User: The target is a response regulator from Rhodospirillales: MIDAPVKRVLVIDDDQGFRDFARDAALSQGWAVETAANGQGGCTAFTRFKPDVVVLDIVMPEMDGFEVLRWFAQSGAVAKFIVLTGYNPDYANAAEKLGGAMGLNQVQMLTKPVRLATLVAAIAG

The starting nanobody, numbered sequentially along its chain, is: DVQLVESGGGLVQPGGSLRLSCAASGRTLEFDSMGWFRQAPGKAREFVVAINLLGQTHDAVSLEGRFTISRDNAKNTVYLQINSLRPEDTAVYYCASRFGFRNLRLTREEDYDYWGQGTLVTVSS

All structures and binding outcomes here are computed predictions, not measurements.

How does the binder fare with L53->Y, L54->E, F99->D and R102->D?

Model: In CDR2, L53 rests on target F66, and L54 on target D90 and Y91. In CDR3, F99 lies against target F66, E67, R70 and L98, while R102 engages target E62, D64 and E67. The calculation disfavors this candidate and finds no reliable pose. Adding acids near an already acidic surface may be the trouble, though no single mutation can be blamed.

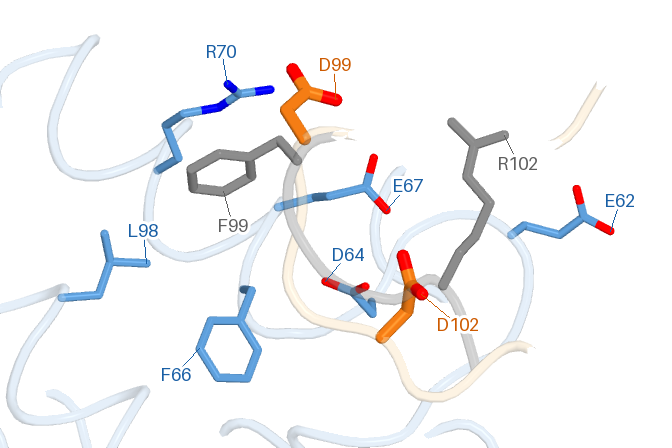
Binder F99->D and R102->D are overlaid on the parent's pose near target E62, F66 and E67, with old side chains gray, new ones orange and target residues blue. Only one of the repeated predictions is pictured each time, with dashes for its possible hydrogen bonds; the discussion ignores those that don't recur across predictions.

User: What about R102->N alone?

Model: R102 forms a salt bridge with target E67, hydrogen-bonds to the backbone of target E62, and bonds through its own backbone to target D64. The mutation is disfavored, and the binder's placement becomes uncertain. In this parent, the arginine's reach and charge probably help.

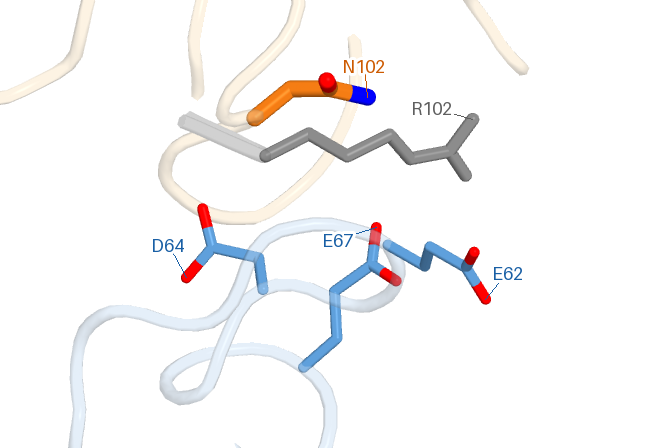
Binder R102->N is shown with target E62, D64 and E67.

User: And N52->Y, L54->N, F99->Y and G100->R together?

Model: N52 hydrogen-bonds to target Y91, which L54 also touches. F99 covers the patch around target F66, and G100 grazes target D64 and F66. This set is disfavored, with no dependable pose. Larger side chains may crowd the interface, but their effects cannot be separated.

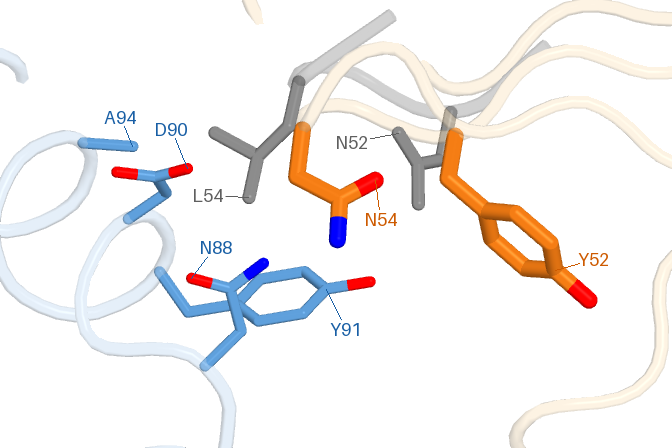
Binder L54->N and N52->Y are overlaid on the parent's pose near target N88, D90 and Y91.

User: What does R108->S do?

Model: R108, in CDR3, has no lasting contact with the target. The calculation shows no real preference, so the starting design remains the parent. Serine makes no steady contact either, which likely explains the indifference.

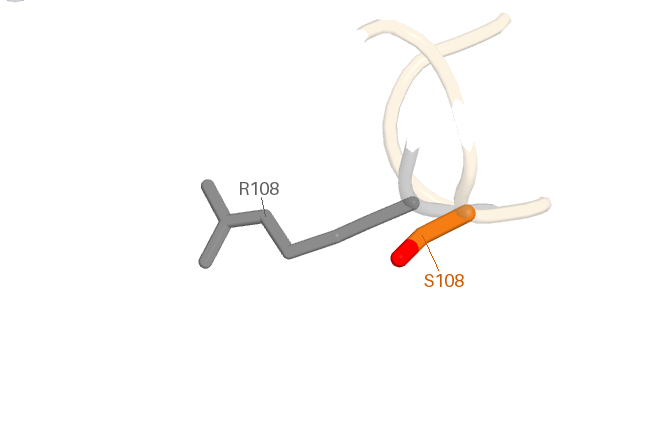
Binder R108->S is shown, with no target residue near enough to draw.

User: How about F31->R, L53->Q, L54->Y and G100->K?

Model: F31, in CDR1, leans on target K97, L98 and A101. L53 and L54 cover target F66, D90 and Y91, and G100 skims target D64 and F66. The candidate is disfavored and cannot be placed with confidence. Trading nonpolar packing for polar or charged groups is a plausible cause.

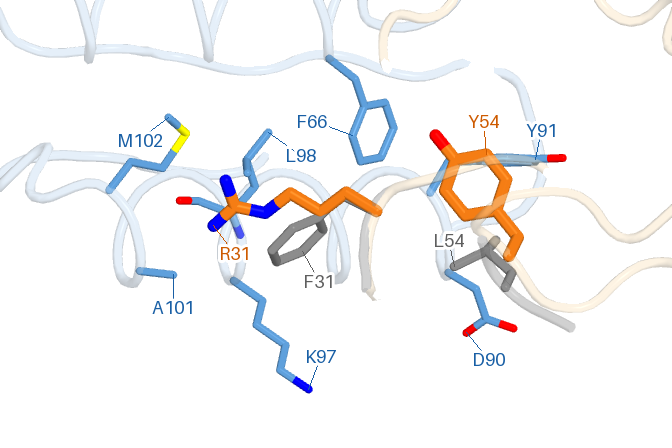
Binder L54->Y and F31->R are overlaid on the parent's pose near target D90, Y91, K97 and L98.

User: What happens with R102->F?

Model: R102 sits among the target's acidic E62, D64 and E67. The calculation disfavors phenylalanine here, and no trustworthy pose emerges. Bulk alone apparently cannot replace the arginine's polar interactions in this parent.

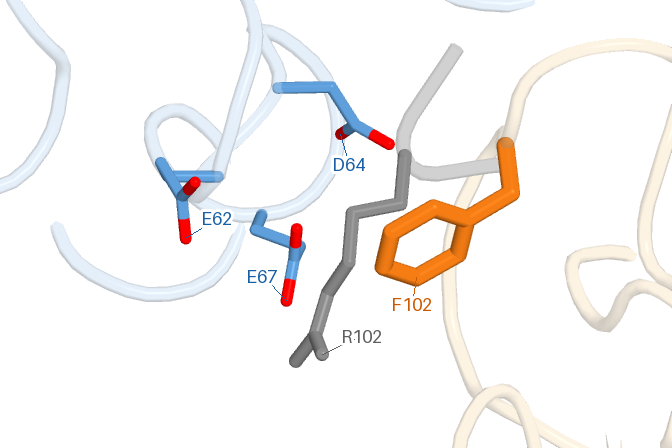
Binder R102->F is overlaid on the parent's pose beside target E62, D64 and E67.

User: What about L54->V, Q56->E, F101->L and R102->N?

Model: L54 contacts target D90 and Y91, and nearby Q56 just brushes target N88 and Y91. F101 fits against target V59, D64, F66 and Y91, while R102 pairs with target E67. This candidate is strongly favored and becomes the parent, with all four mutations carried forward.

V54 keeps the leucine's partners, and E56 now presses on target Y91 and hydrogen-bonds to it. L101 touches target D64 and F66, and both L101 and N102 retain backbone hydrogen bonds to target D64. Binder L104 gains contact with target P61. Since R102->N alone is disfavored, the other mutations seem to change what that position needs, perhaps through a closer fit or the new polar bond, but none is isolated.

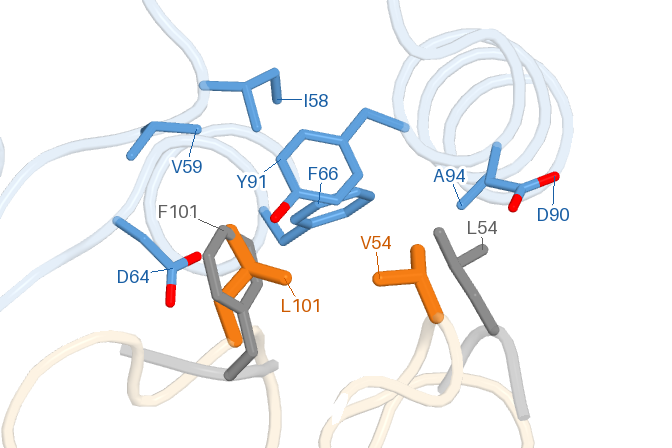
Binder F101->L and L54->V are shown with target V59, D64, F66, D90 and Y91.

User: On that parent, what does G100->V do?

Model: G100 only skims target D64, F66 and E67. Valine is heavily disfavored. The pose shifts: V100 settles on target F66, E67, R70 and L98, while binder F99 loses its hold on target F66 and E67. The added side chain seems to compete for its neighbor's place. Binder R27 also leaves the like-charged target R70, evidently without making up the loss.

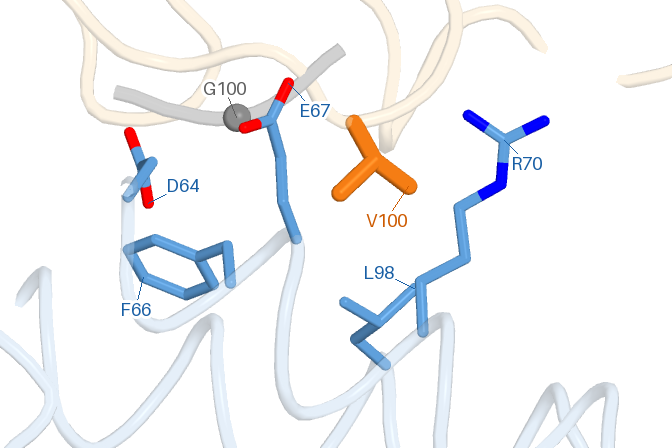
Binder G100->V is shown with target D64, F66, E67, R70 and L98.

User: And L106->G?

Model: L106 is a CDR3 residue without a stable target contact. The calculation favors this mutation, so it joins the parent. G106 has no steady contact either, but binder N103 gains a hydrogen bond to the backbone of target E62. Meanwhile, binder N102 loses its backbone bond to target D64, and binder L104 leaves target P61. Glycine may let the loop settle differently, though these contacts do not clearly explain the gain.

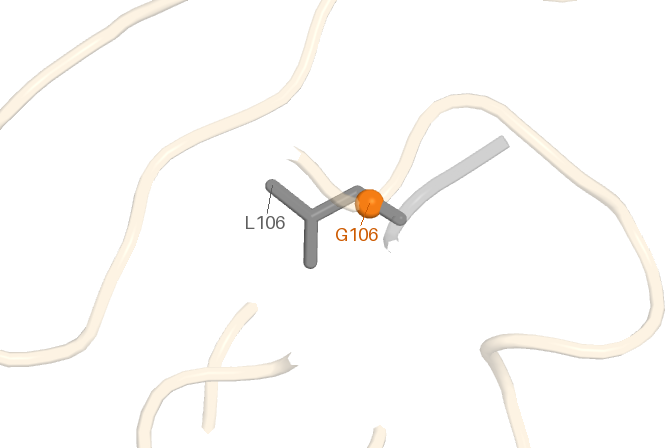
Binder L106->G is shown, with no target residue within drawing range.

User: How do F31->V, L53->I, F99->A and G100->D fare?

Model: F31 rests on target K97 and L98. L53 and F99 both meet target F66, and G100 lies lightly against target D64 and F66. The combination is strongly disfavored, leaving no reliable pose. Removing two aromatic rings and putting an acid near target D64 could both contribute.

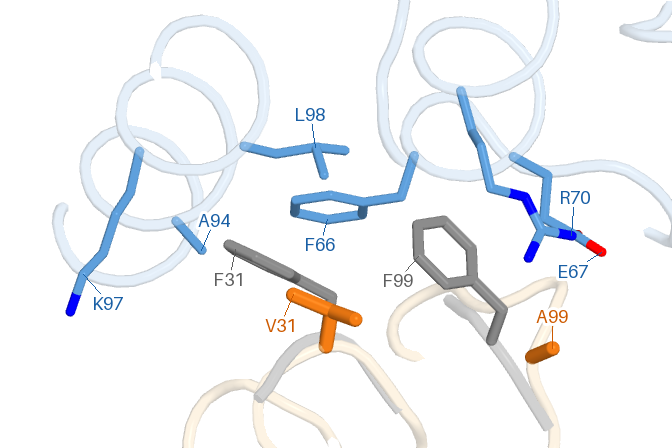
Binder F99->A and F31->V are overlaid on the parent's pose near target F66, R70, K97 and L98.

User: What about V54->R?

Model: V54 sits against target D90 and Y91. The calculation sharply disfavors arginine and cannot settle on a placement. Although arginine could in principle pair with that aspartate, the site probably suits a compact nonpolar group better.

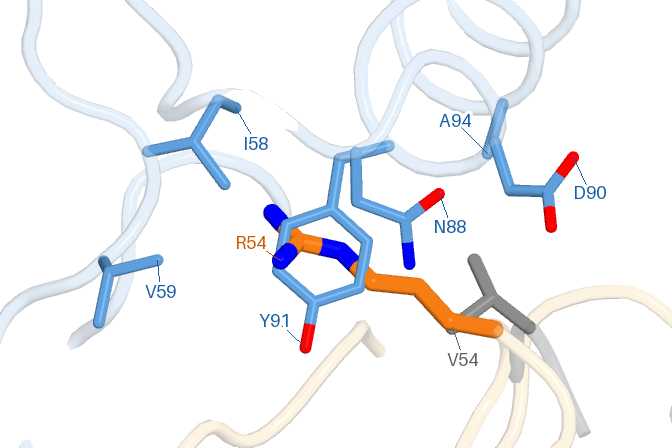
Binder V54->R is overlaid on the parent's pose near target N88, D90 and Y91.

User: And V54->S, R98->N, G100->Y and L101->I?

Model: V54 touches target D90 and Y91. R98 forms a salt bridge with target E67 and bonds to the backbone of target E62. G100 grazes target D64 and F66, and L101 nestles among target I58, V59, D64, F66 and Y91. This candidate is disfavored by a wide margin, with an uncertain pose. Lost charge pairing, crowding and altered packing are all possible causes.

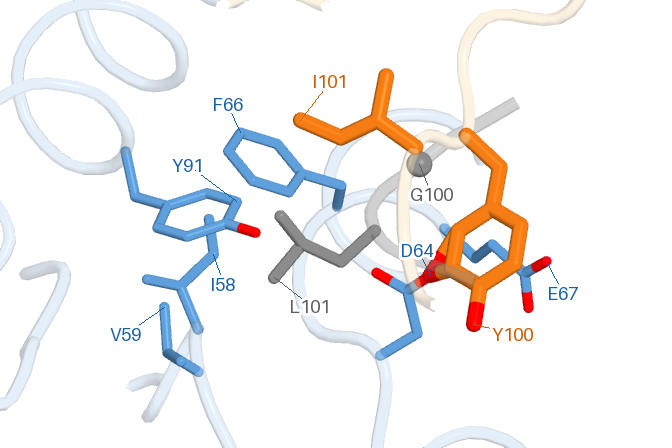
Binder L101->I and G100->Y are shown with target I58, V59, D64, F66 and Y91.

User: What does F99->G do?

Model: F99 spans target F66, E67, R70 and L98. Glycine is strongly disfavored, and no convincing pose remains. Removing the ring probably leaves that patch uncovered and may also loosen the loop.

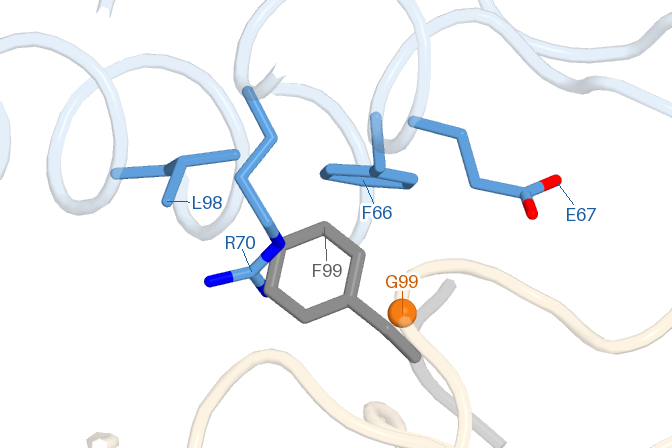
Binder F99->G is shown with target F66, E67, R70 and L98.

User: How about G100->M?

Model: G100 makes only glancing contact with target D64 and F66. The calculation heavily disfavors methionine and gives no dependable placement. Taken with the valine result, this suggests there is little room for a side chain, whether branched or flexible.

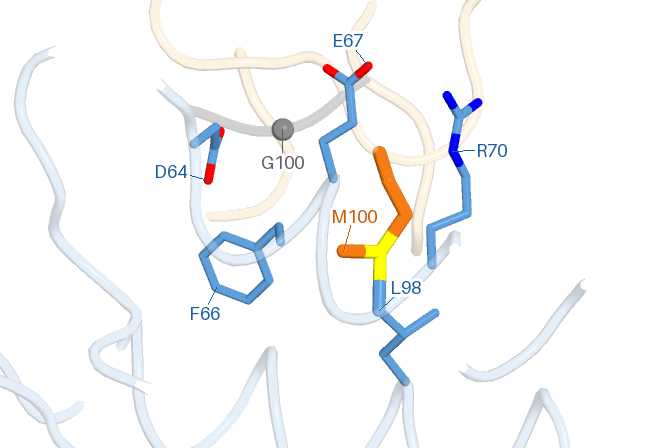
Binder G100->M is shown with target D64, F66 and E67.

User: And F31->R by itself?

Model: F31 lies along target K97 and L98. Arginine is strongly disfavored, leaving the pose unresolved. It likely sacrifices nonpolar packing while bringing positive charge close to the target's lysine.

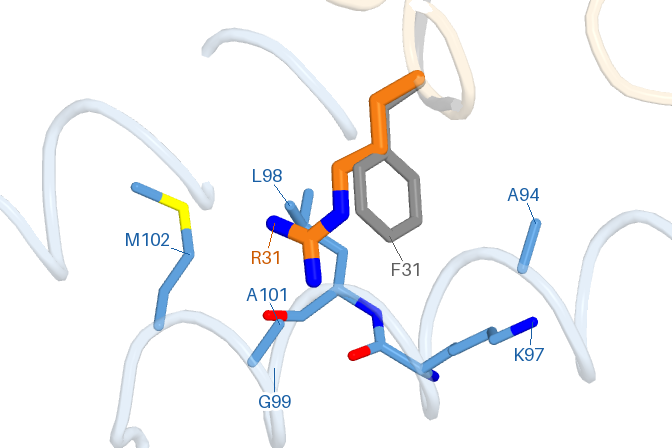
Binder F31->R is overlaid on the parent's pose near target K97, L98 and A101.

User: What happens with the reversal N102->R?

Model: In this parent, N102 scarcely reaches target D64. The calculation disfavors restoring arginine. R102 merely brushes target E62 and D64, without recovering its salt bridge, and binder N103 loses its bond to the backbone of target E62. The loop now appears to sit in a way that no longer rewards arginine, so a residue's value can depend on the mutations around it.

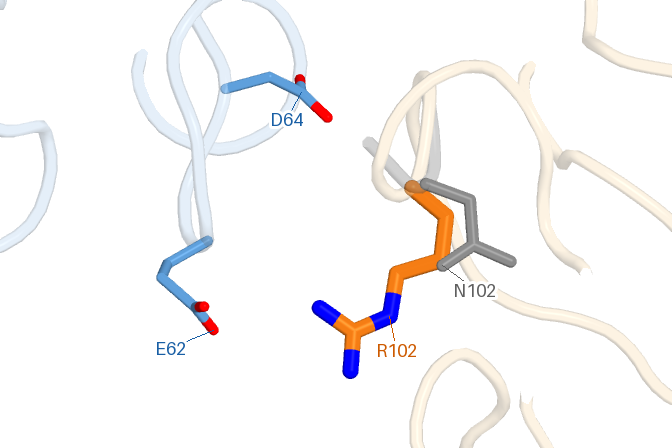
Binder N102->R is shown with target E62 and D64.

User: What about F31->I, V54->I, E56->D and G100->K?

Model: F31 contacts target K97 and L98, and V54 contacts target D90 and Y91. E56 hydrogen-bonds to target N88 and Y91, while G100 skims target D64 and F66. The set is strongly disfavored and has no reliable pose. Given the other replacements of G100, lysine is a reasonable suspect, though the lost ring or shorter acid may also matter.

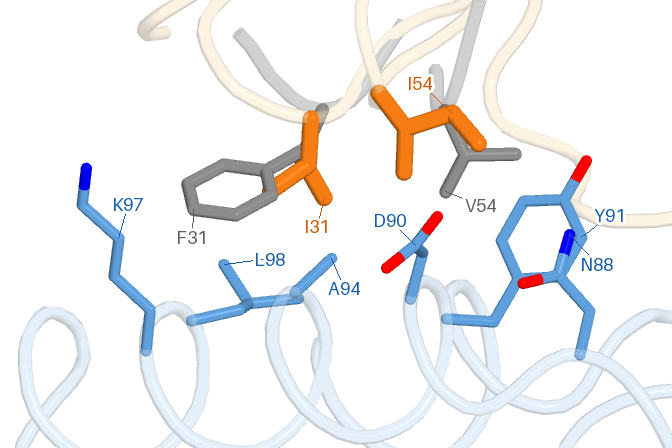
Binder F31->I and V54->I are shown with target D90, Y91, K97 and L98.

User: How does F99->Y fare alone?

Model: F99 is seated on target F66, E67, R70 and L98. The calculation strongly disfavors tyrosine. Y99 keeps the other partners but loses target L98, and binder D1 gains a salt bridge with target R70. The hydroxyl may fit poorly in this partly nonpolar patch, although the modest contact changes do not fully explain so large a drop.

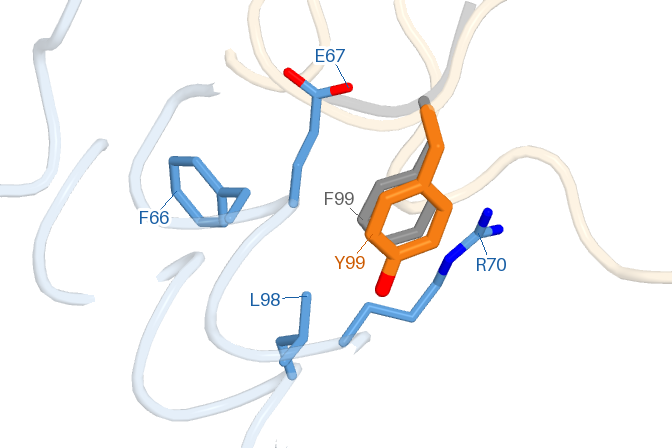
Binder F99->Y is shown with target F66, E67, R70 and L98.

User: Which design is best overall, and what does this target want from a binder?

Model: The best carries L54->V, Q56->E, F101->L, R102->N and L106->G. It is strongly favored over the start and has a confidently predicted interface. Its sequence is: DVQLVESGGGLVQPGGSLRLSCAASGRTLEFDSMGWFRQAPGKAREFVVAINLVGETHDAVSLEGRFTISRDNAKNTVYLQINSLRPEDTAVYYCASRFGLNNLRGTREEDYDYWGQGTLVTVSS

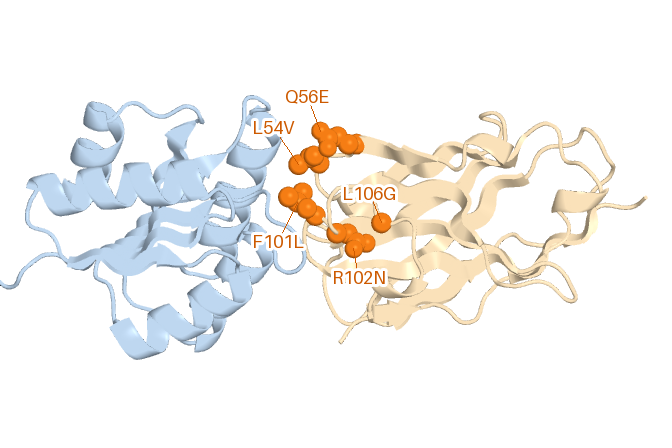
The whole final complex shows the target in pale blue and the binder in pale orange, with side chains that differ from the start as orange spheres.

The predictions favor a nonpolar center around target F66, covered by binder L53, F99 and L101. Phenylalanine is preferred at binder position 99 over both glycine and tyrosine, with G100 apparently leaving it room. On the flanks, they favor aromatic F31 against target K97 and L98, and compact V54 against target D90 and Y91.

Polar contacts complete the favored interface: binder E56 with target N88 and Y91, binder R98 with target E67, binder E30 with target K97, and binder R98 and N103 with the backbone of target E62. These residues, like L53 and L101, are never mutated alone, so their individual worth is less certain. In this setting, the predictions also prefer binder N102 and G106, despite their having little or no direct contact.

The binder changes they weigh against are adding a side chain at 100, removing or hydroxylating the ring at 99, and placing arginine at 31, at 54 or, in the final loop, at 102.